# Design review: a helical minibinder for a DUF1858 protein

The target is a DUF1858 domain-containing protein from Candidatus Dojkabacteria bacterium, and its sequence here may cover just one domain.

Target sequence: MAQRLTIDIHKNINDLLFDYPEIAPVLTYEYGLYCVNCVIADFDTLAEGAKIHGIEGKFFEEMIGHLESVINNEVE

Starting design, a 76-residue minibinder: SELERLKRKLELYRMTYEQMQRNHREAKALIAAMKANGESPATIARYEKKLDSLARTMDRMRELIEDLEAEIRAAS

Co-folded model of the target and the binder:
């Protein structure tokens, strides 16, 4: 069976965005994470970047679920 | 309509790509300033690596944009 793609929240964000560039507009415009593609941003992972922007706990889990739906072509 | 949805998606992808272009230009200028101010070679190399990662992600995003443009043409 084909395995559903998941987001590794501990992966380097630059590597994550290279693998799944389609999540960049979602993170930027849906979740307000304007610096996920900034060279000078002072975080290494999606989890760190989200926390800096106040996205934690259940909201973070909901965001990850949304991103996983995007990379699996289940939603926009 | 499906076509309107695809066009909205294309607009978001193009906006994201334009932001990446701005970030790339700004980071290039920042790195040049670091070199002019005598910043350590290790620090400069770190940011140059991040700049290269952004360029690779931009190439992936351009591919998505081109695919979406083709999809819209086929649906038109």
């Amino acid at each position: 069976m084909a395995q559903r793609l998941t987001i590794d929240i501990h992966k380097n964000i630059n590597d994550l965005l290279f693998d799944y560039p389609e999540i960049a507009p979602v993170l930027t415009y849906e979740y307000g994470l304007y610096c996920v593609n900034c060279v000078i941003a002072d975080f290494d992972t999606l989890a760190e970047g989200a926390k800096i922007h106040g996205i934690e706990g259940k909201f973070f889990e909901e965001m990850i679920g949304h991103l996983e739906s995007v990379i699996n072509n289940e939603v926009e | 309509s499906e076509l309107e949805r695809l066009k909205r998606k294309l607009e978001l992808y193009r906006m994201t790509y334009e932001q990446m272009q701005r970030n790339h230009r700004e980071a290039k200028a920042l790195i040049a300033a670091m070199k002019a101010n005598g910043e350590s070679p290790a620090t400069i190399a770190r940011y140059e690596k991040k700049l290269d990662s952004l360029a690779r992600t931009m190439d992936r995003m351009r591919e998505l944009i081109e695919d979406l443009e083709a999809e819209i043409r086929a649906a038109s």

All complexes here are computed models, and the binding outcomes are predictions drawn from them, not measurements.

The starting design lays two helices against the target. On helix 1, binder Leu12, Tyr13, Met15 and Thr16 cover target Ala24, Pro25 and Tyr29, while binder Asn23 hydrogen-bonds to target Asn37. Helix 2 runs from target Val39 and Ile40, past Asn14, Leu17 and Phe18, to Pro21 and Glu22. Each mutant is built on and compared with the incumbent, the best design so far.

## Contacts along both helices

When Met61→Arg is introduced into the starting design, predicted binding is greatly weakened. Binder Met61 rests against target Pro21, whereas the mutant cannot be placed reliably on the target. A charged group probably suits this nonpolar contact poorly.

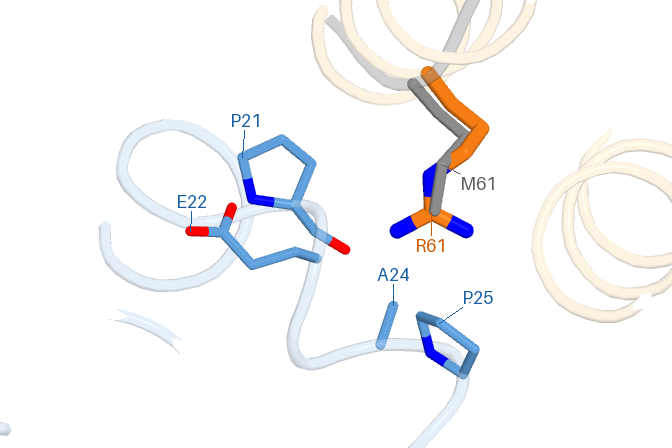
Met61→Arg laid onto the earlier pose, with the old side chain gray, the new one orange, and target Pro21, Glu22, Ala24 and Pro25 blue. Dashes in these pictures mark polar contacts in a single prediction; the text goes by what most predictions agree on, which may be fewer bonds.

The likely effect of Lys9→Arg/Met15→Phe/Lys50→Ile is much weaker predicted binding. In the incumbent, Lys9 grazes target Glu76, Met15 lies against target Tyr29, and Lys50 meets target Val39. The mutant has no dependable pose, and no single replacement can be blamed.

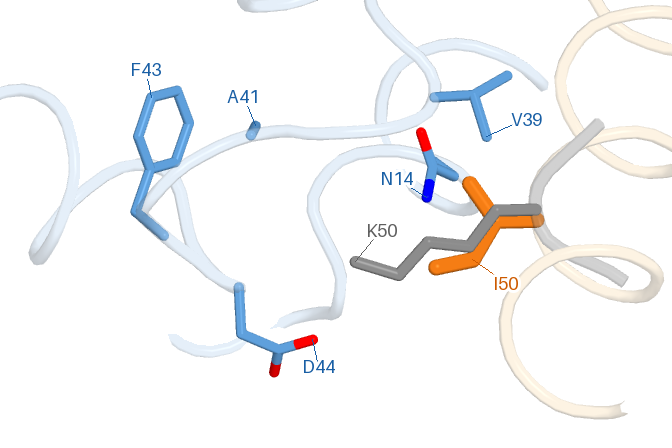
Lys50→Ile near target Asn14, Val39, Phe43 and Asp44.

When Lys50→Ser/Leu51→Val/Arg56→Gln is modeled, the complex is essentially unaffected. Binder Ser50 still touches target Val39, Val51 sits against it more fully than leucine does, and binder Gln56 keeps the contact with target Phe18. Neither positive charge seems essential in this setting, and the starting design remains the incumbent.

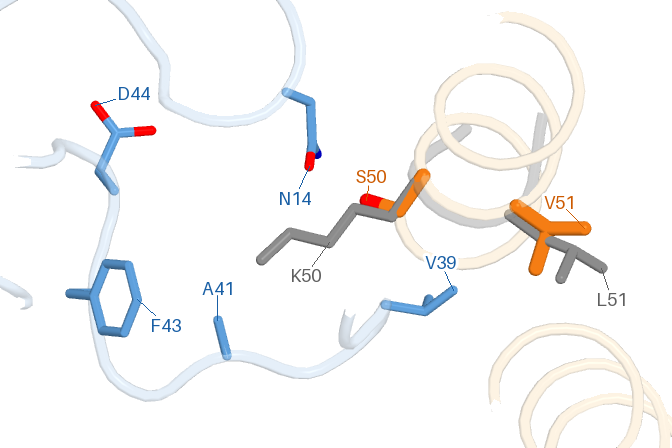
Lys50→Ser/Leu51→Val near target Asn14, Val39, Phe43 and Asp44.

With Arg5→Lys/Leu12→Phe/Arg60→Glu introduced, predicted binding falls sharply. In the incumbent, Arg5 forms a salt bridge with target Glu76, Leu12 meets target Tyr29, and Arg60 lies across target Phe18 and Pro21, hydrogen-bonding to the Phe18 backbone. No credible pose emerges for the mutant. Glutamate may be repelled by nearby target Asp19, though the other replacements could also contribute.

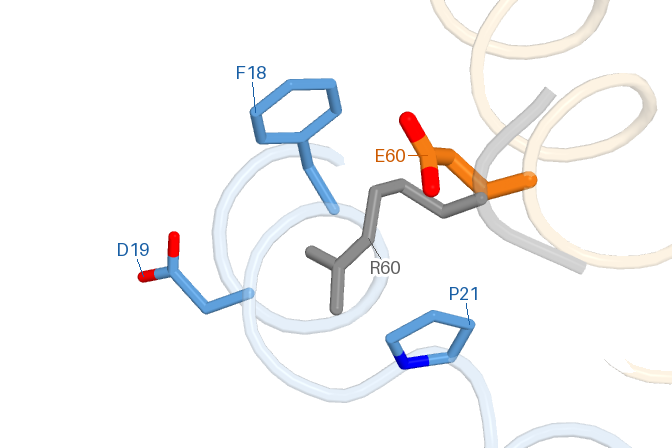
Arg60→Glu beside target Phe18, Asp19 and Pro21.

## The target backbone at Asn37

The expected effect of Leu54→His is stronger binding, and this mutant becomes the incumbent. Histidine preserves leucine's contact with target Val39 and adds a hydrogen bond to the backbone of target Asn37. A ring that both packs and bonds plausibly suits this mix of nonpolar surface and exposed backbone.

Elsewhere, binder Thr57 and Arg60 gain hydrogen bonds to the target backbone at Asn14 and Asp19, respectively. Binder Asn23 loses its bond to the target Asn37 side chain, and binder Lys50 leaves target Val39.

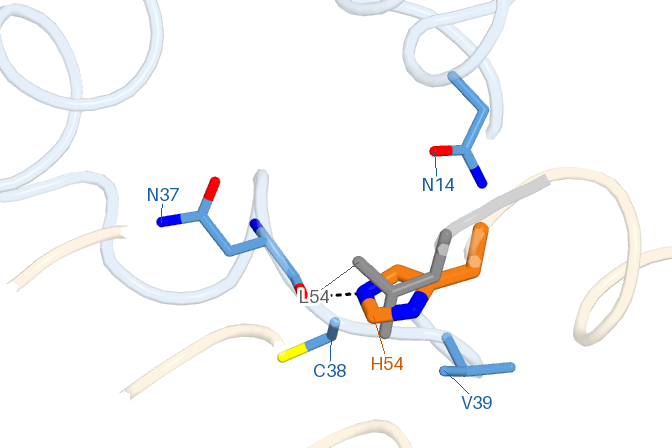
Leu54→His among target Asn14, Asn37, Cys38 and Val39.

When His54→Asn is modeled, the complex is destabilized. Asparagine still touches target Val39 but misses the backbone of target Asn37, a residue with which binder Met20 and Asn23 also lose contacts. Gains at target Pro25 and Tyr29 do not compensate. Polarity alone appears insufficient, perhaps because asparagine lacks histidine's reach.

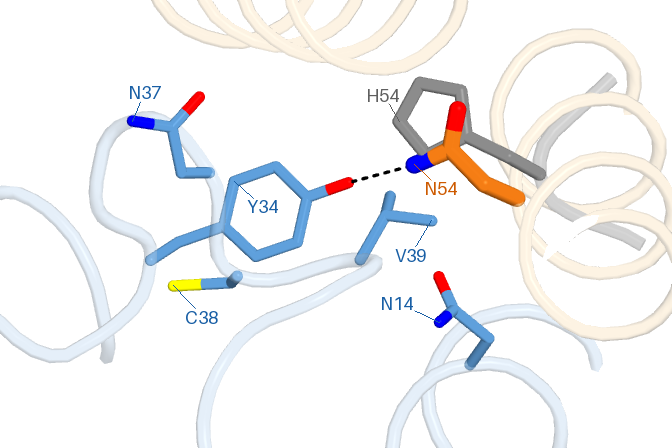
His54→Asn with target Asn14, Tyr34, Asn37, Cys38 and Val39.

## The aromatic surfaces and their neighbors

Introducing Gln19→Met/His24→Tyr/Arg60→Lys weakens predicted binding. Binder position 19 trades a hydrogen bond to target Asn37 for packing against target Thr28 and Tyr34. Binder His24 only brushes target Val39, and tyrosine finds no lasting partner. Lysine at 60 keeps arginine's packing but drops its bonds to the backbone of target Phe18 and Asp19.

Binder His54 also loses its bond to target Asn37. The combined loss of hydrogen bonds may explain the result, but no replacement is isolated.

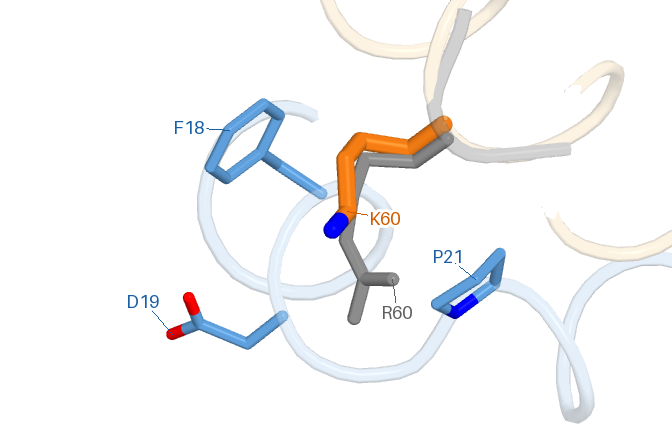
Arg60→Lys beside target Phe18, Asp19 and Pro21.

The predicted effect of Met15→His is weaker binding. Methionine lies against target Tyr29, which histidine scarcely reaches, and no other contacts change. A flexible, nonpolar side chain seems to cover this aromatic ring better than a compact polar one.

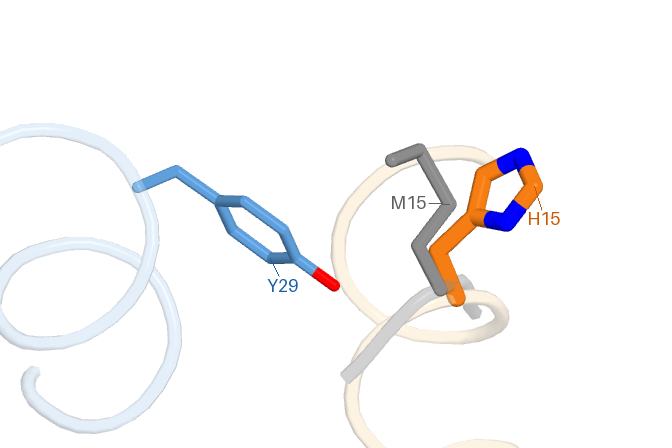
Met15→His next to target Tyr29.

When Arg60→Leu is modeled, the complex is strongly destabilized. Leucine retains the packing against target Phe18 and Pro21, but its side chain cannot hydrogen-bond to the backbone of Phe18 or Asp19. Binder Thr57 also loses its bond to the target Asn14 backbone. In this incumbent, nonpolar contact alone at position 60 is apparently not enough.

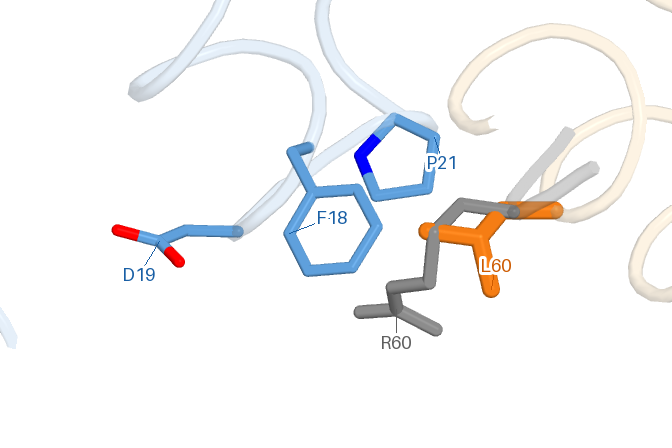
Arg60→Leu with target Phe18, Asp19 and Pro21.

## The central face of helix 2

When His54→Glu is introduced into the incumbent, predicted binding is weakened. Glutamate touches target Asn37 and hydrogen-bonds to the backbone of target Val39 instead. As with asparagine here, binder Met20 and Asn23 lose contacts with target Asn37. A carboxylate accepts hydrogen bonds but normally cannot donate them, which may favor a different local arrangement.

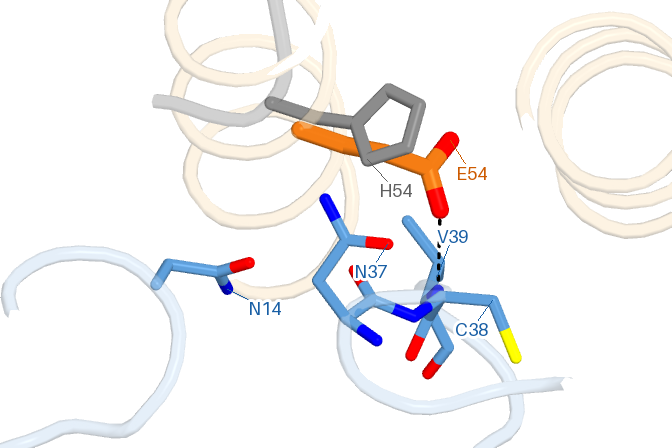
His54→Glu among target Asn14, Asn37, Cys38 and Val39.

Leu51→Phe/His54→Asn/Arg60→Asn is expected to make binding far weaker. The incumbent's Leu51 and His54 both meet target Val39, and its His54 and Arg60 bond to the target backbone. The mutant's placement is too uncertain to show what survives. His54→Asn is unfavorable alone, and the larger drop suggests a further cost from one or both of its companions.

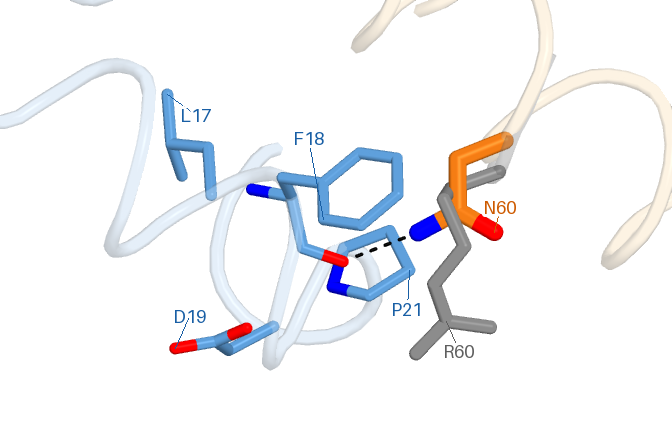
Arg60→Asn near target Leu17, Phe18, Asp19 and Pro21.

When Arg60→Tyr is modeled, the complex is severely destabilized. Arginine's contacts with target Phe18, Asp19 and Pro21 give way to an unresolved pose. A rigid aromatic ring may fit badly where a flexible chain reaches the target backbone.

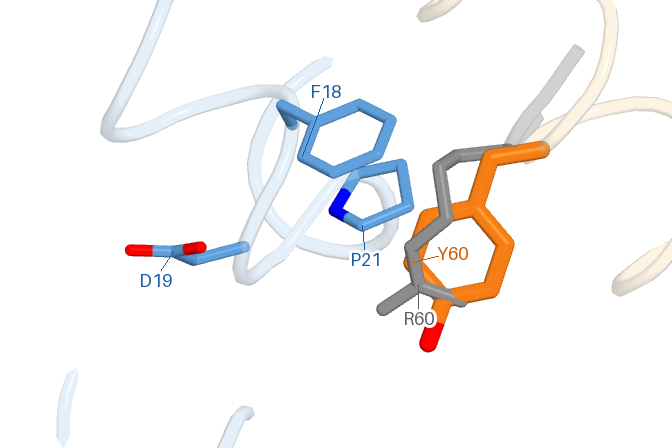
Arg60→Tyr beside target Phe18, Asp19 and Pro21.

## The target's Asn14 helix and acidic loop

With Leu30→Met/Tyr47→Lys/Thr57→Val introduced, predicted binding improves, and all three join His54 in the incumbent. Binder Met30 settles against target Ile40, which leucine only grazes. Binder Lys47 exchanges tyrosine's packing against that isoleucine for a hydrogen bond to its backbone and a salt bridge with target Asp42. Binder Val57 gives up threonine's hydrogen bonds to target Asn14 but nestles against Asn14, Leu17 and Phe18.

Binder Leu12, Met15 and Lys50 also gain contacts, while Asn23 loses some. Fuller nonpolar packing and charge pairing are both plausible contributors, and their shares cannot be separated.

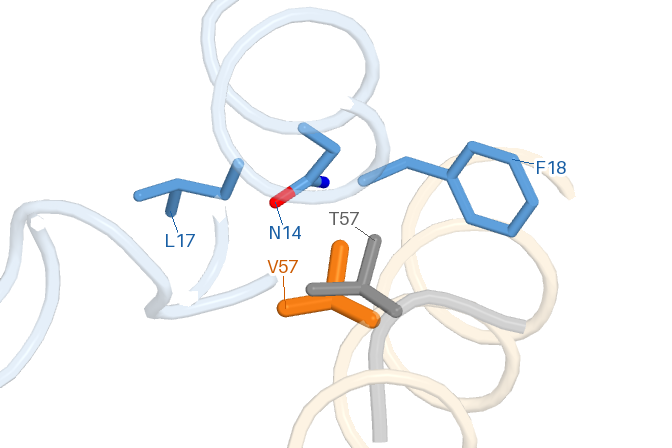
Thr57→Val against target Asn14, Leu17 and Phe18.

The expected effect of Arg46→Lys is that binding gets neither stronger nor weaker. Neither side chain holds a persistent target contact in this comparison, and the charge is conserved. The incumbent keeps Arg46.

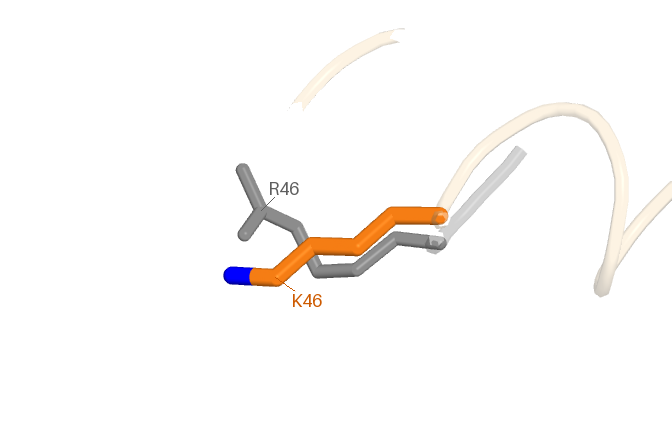
Arg46→Lys, with no target residue close enough to be drawn.

When Ser53→Gly is modeled, the complex is stabilized, and the replacement is carried forward. Glycine keeps little of serine's contact with target Asn14, so local packing does not explain the gain. Binder Lys50 gains contact with target Cys38 and takes over the salt bridge to target Asp42 from binder Lys47. Lys47 also loses its bond to target Ile40, and binder His54 leaves target Val39. Removing the side chain may let helix 2 seat differently, outweighing glycine's usual cost to a helix.

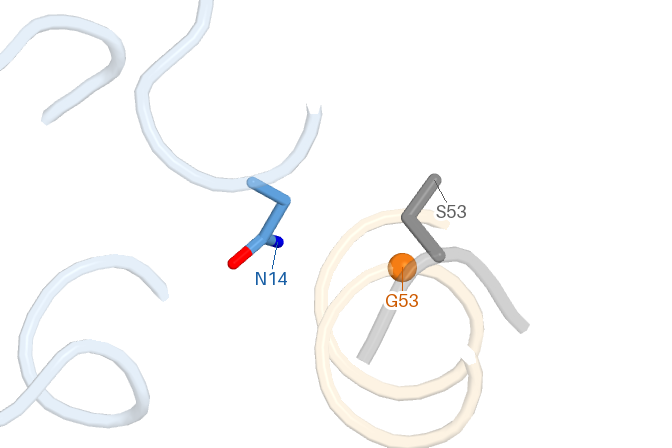
Ser53→Gly next to target Asn14.

Introducing Arg60→Gln leaves predicted binding essentially unchanged, and the incumbent keeps arginine. Glutamine still lies against target Phe18 and Pro21 but lacks the bond to the Phe18 backbone, and binder Lys50 loses contact with target Val39. Neither that bond nor the positive charge appears indispensable here. The contrast with leucine could reflect glutamine's polarity or the replacements adopted since.

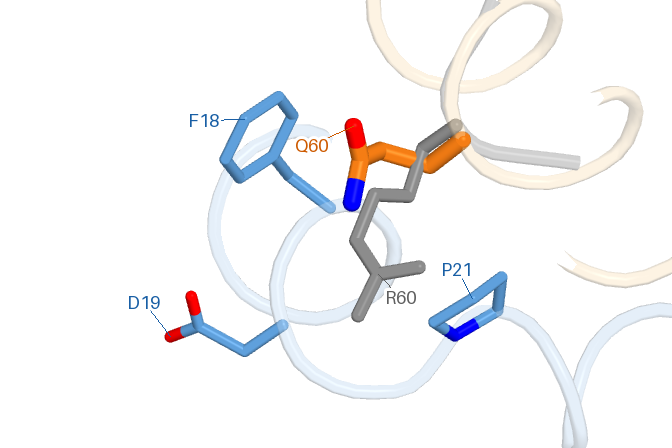
Arg60→Gln beside target Phe18, Asp19 and Pro21.

## The whole interface

The best design carries Leu30→Met/Tyr47→Lys/Ser53→Gly/Leu54→His/Thr57→Val. It is predicted to bind far better than the starting design, with a confidently modeled interface.

Final sequence: SELERLKRKLELYRMTYEQMQRNHREAKAMIAAMKANGESPATIARKEKKLDGHARVMDRMRELIEDLEAEIRAAS

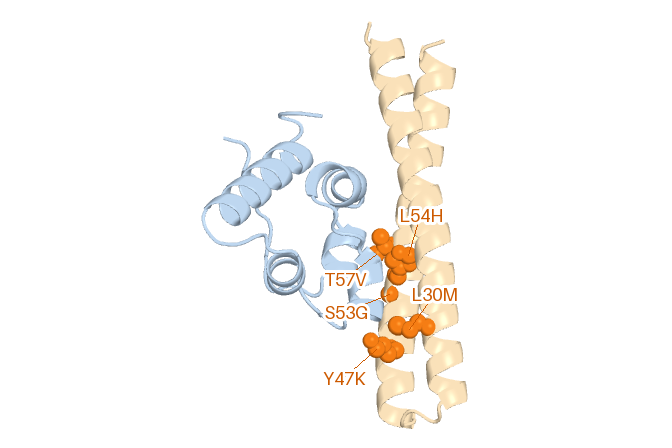
The whole final complex, with the target pale blue, the binder pale orange and side chains that differ from the start as orange spheres.

Some contacts in the final model differ from those in the individual comparisons. Binder His54 lies against target Cys35 and Val36 without its bond to Asn37, so that bond is probably not its whole advantage. Binder Lys47 bonds to the target Val39 backbone. Salt bridges join binder Arg46 to target Asp42, binder Lys50 to target Asp42 and Asp44, and binder Arg56 to target Asp15.

## What this target wants from a binder

The predictions favor nonpolar coverage of target Tyr29 and Pro21, supplied by methionines at binder positions 15 and 61. On helix 2 they favor histidine at 54 over leucine, asparagine or glutamate, and glycine over serine at 53. Binder Met30, Lys47 and Val57 are favored as a set, placing nonpolar side chains against target Ile40 and Leu17 and positive charge near the acidic loop.

At binder position 60 they favor a long, flexible, polar side chain: arginine, or glutamine in the final background. They argue against leucine or tyrosine at 60, arginine at 61 and histidine at 15.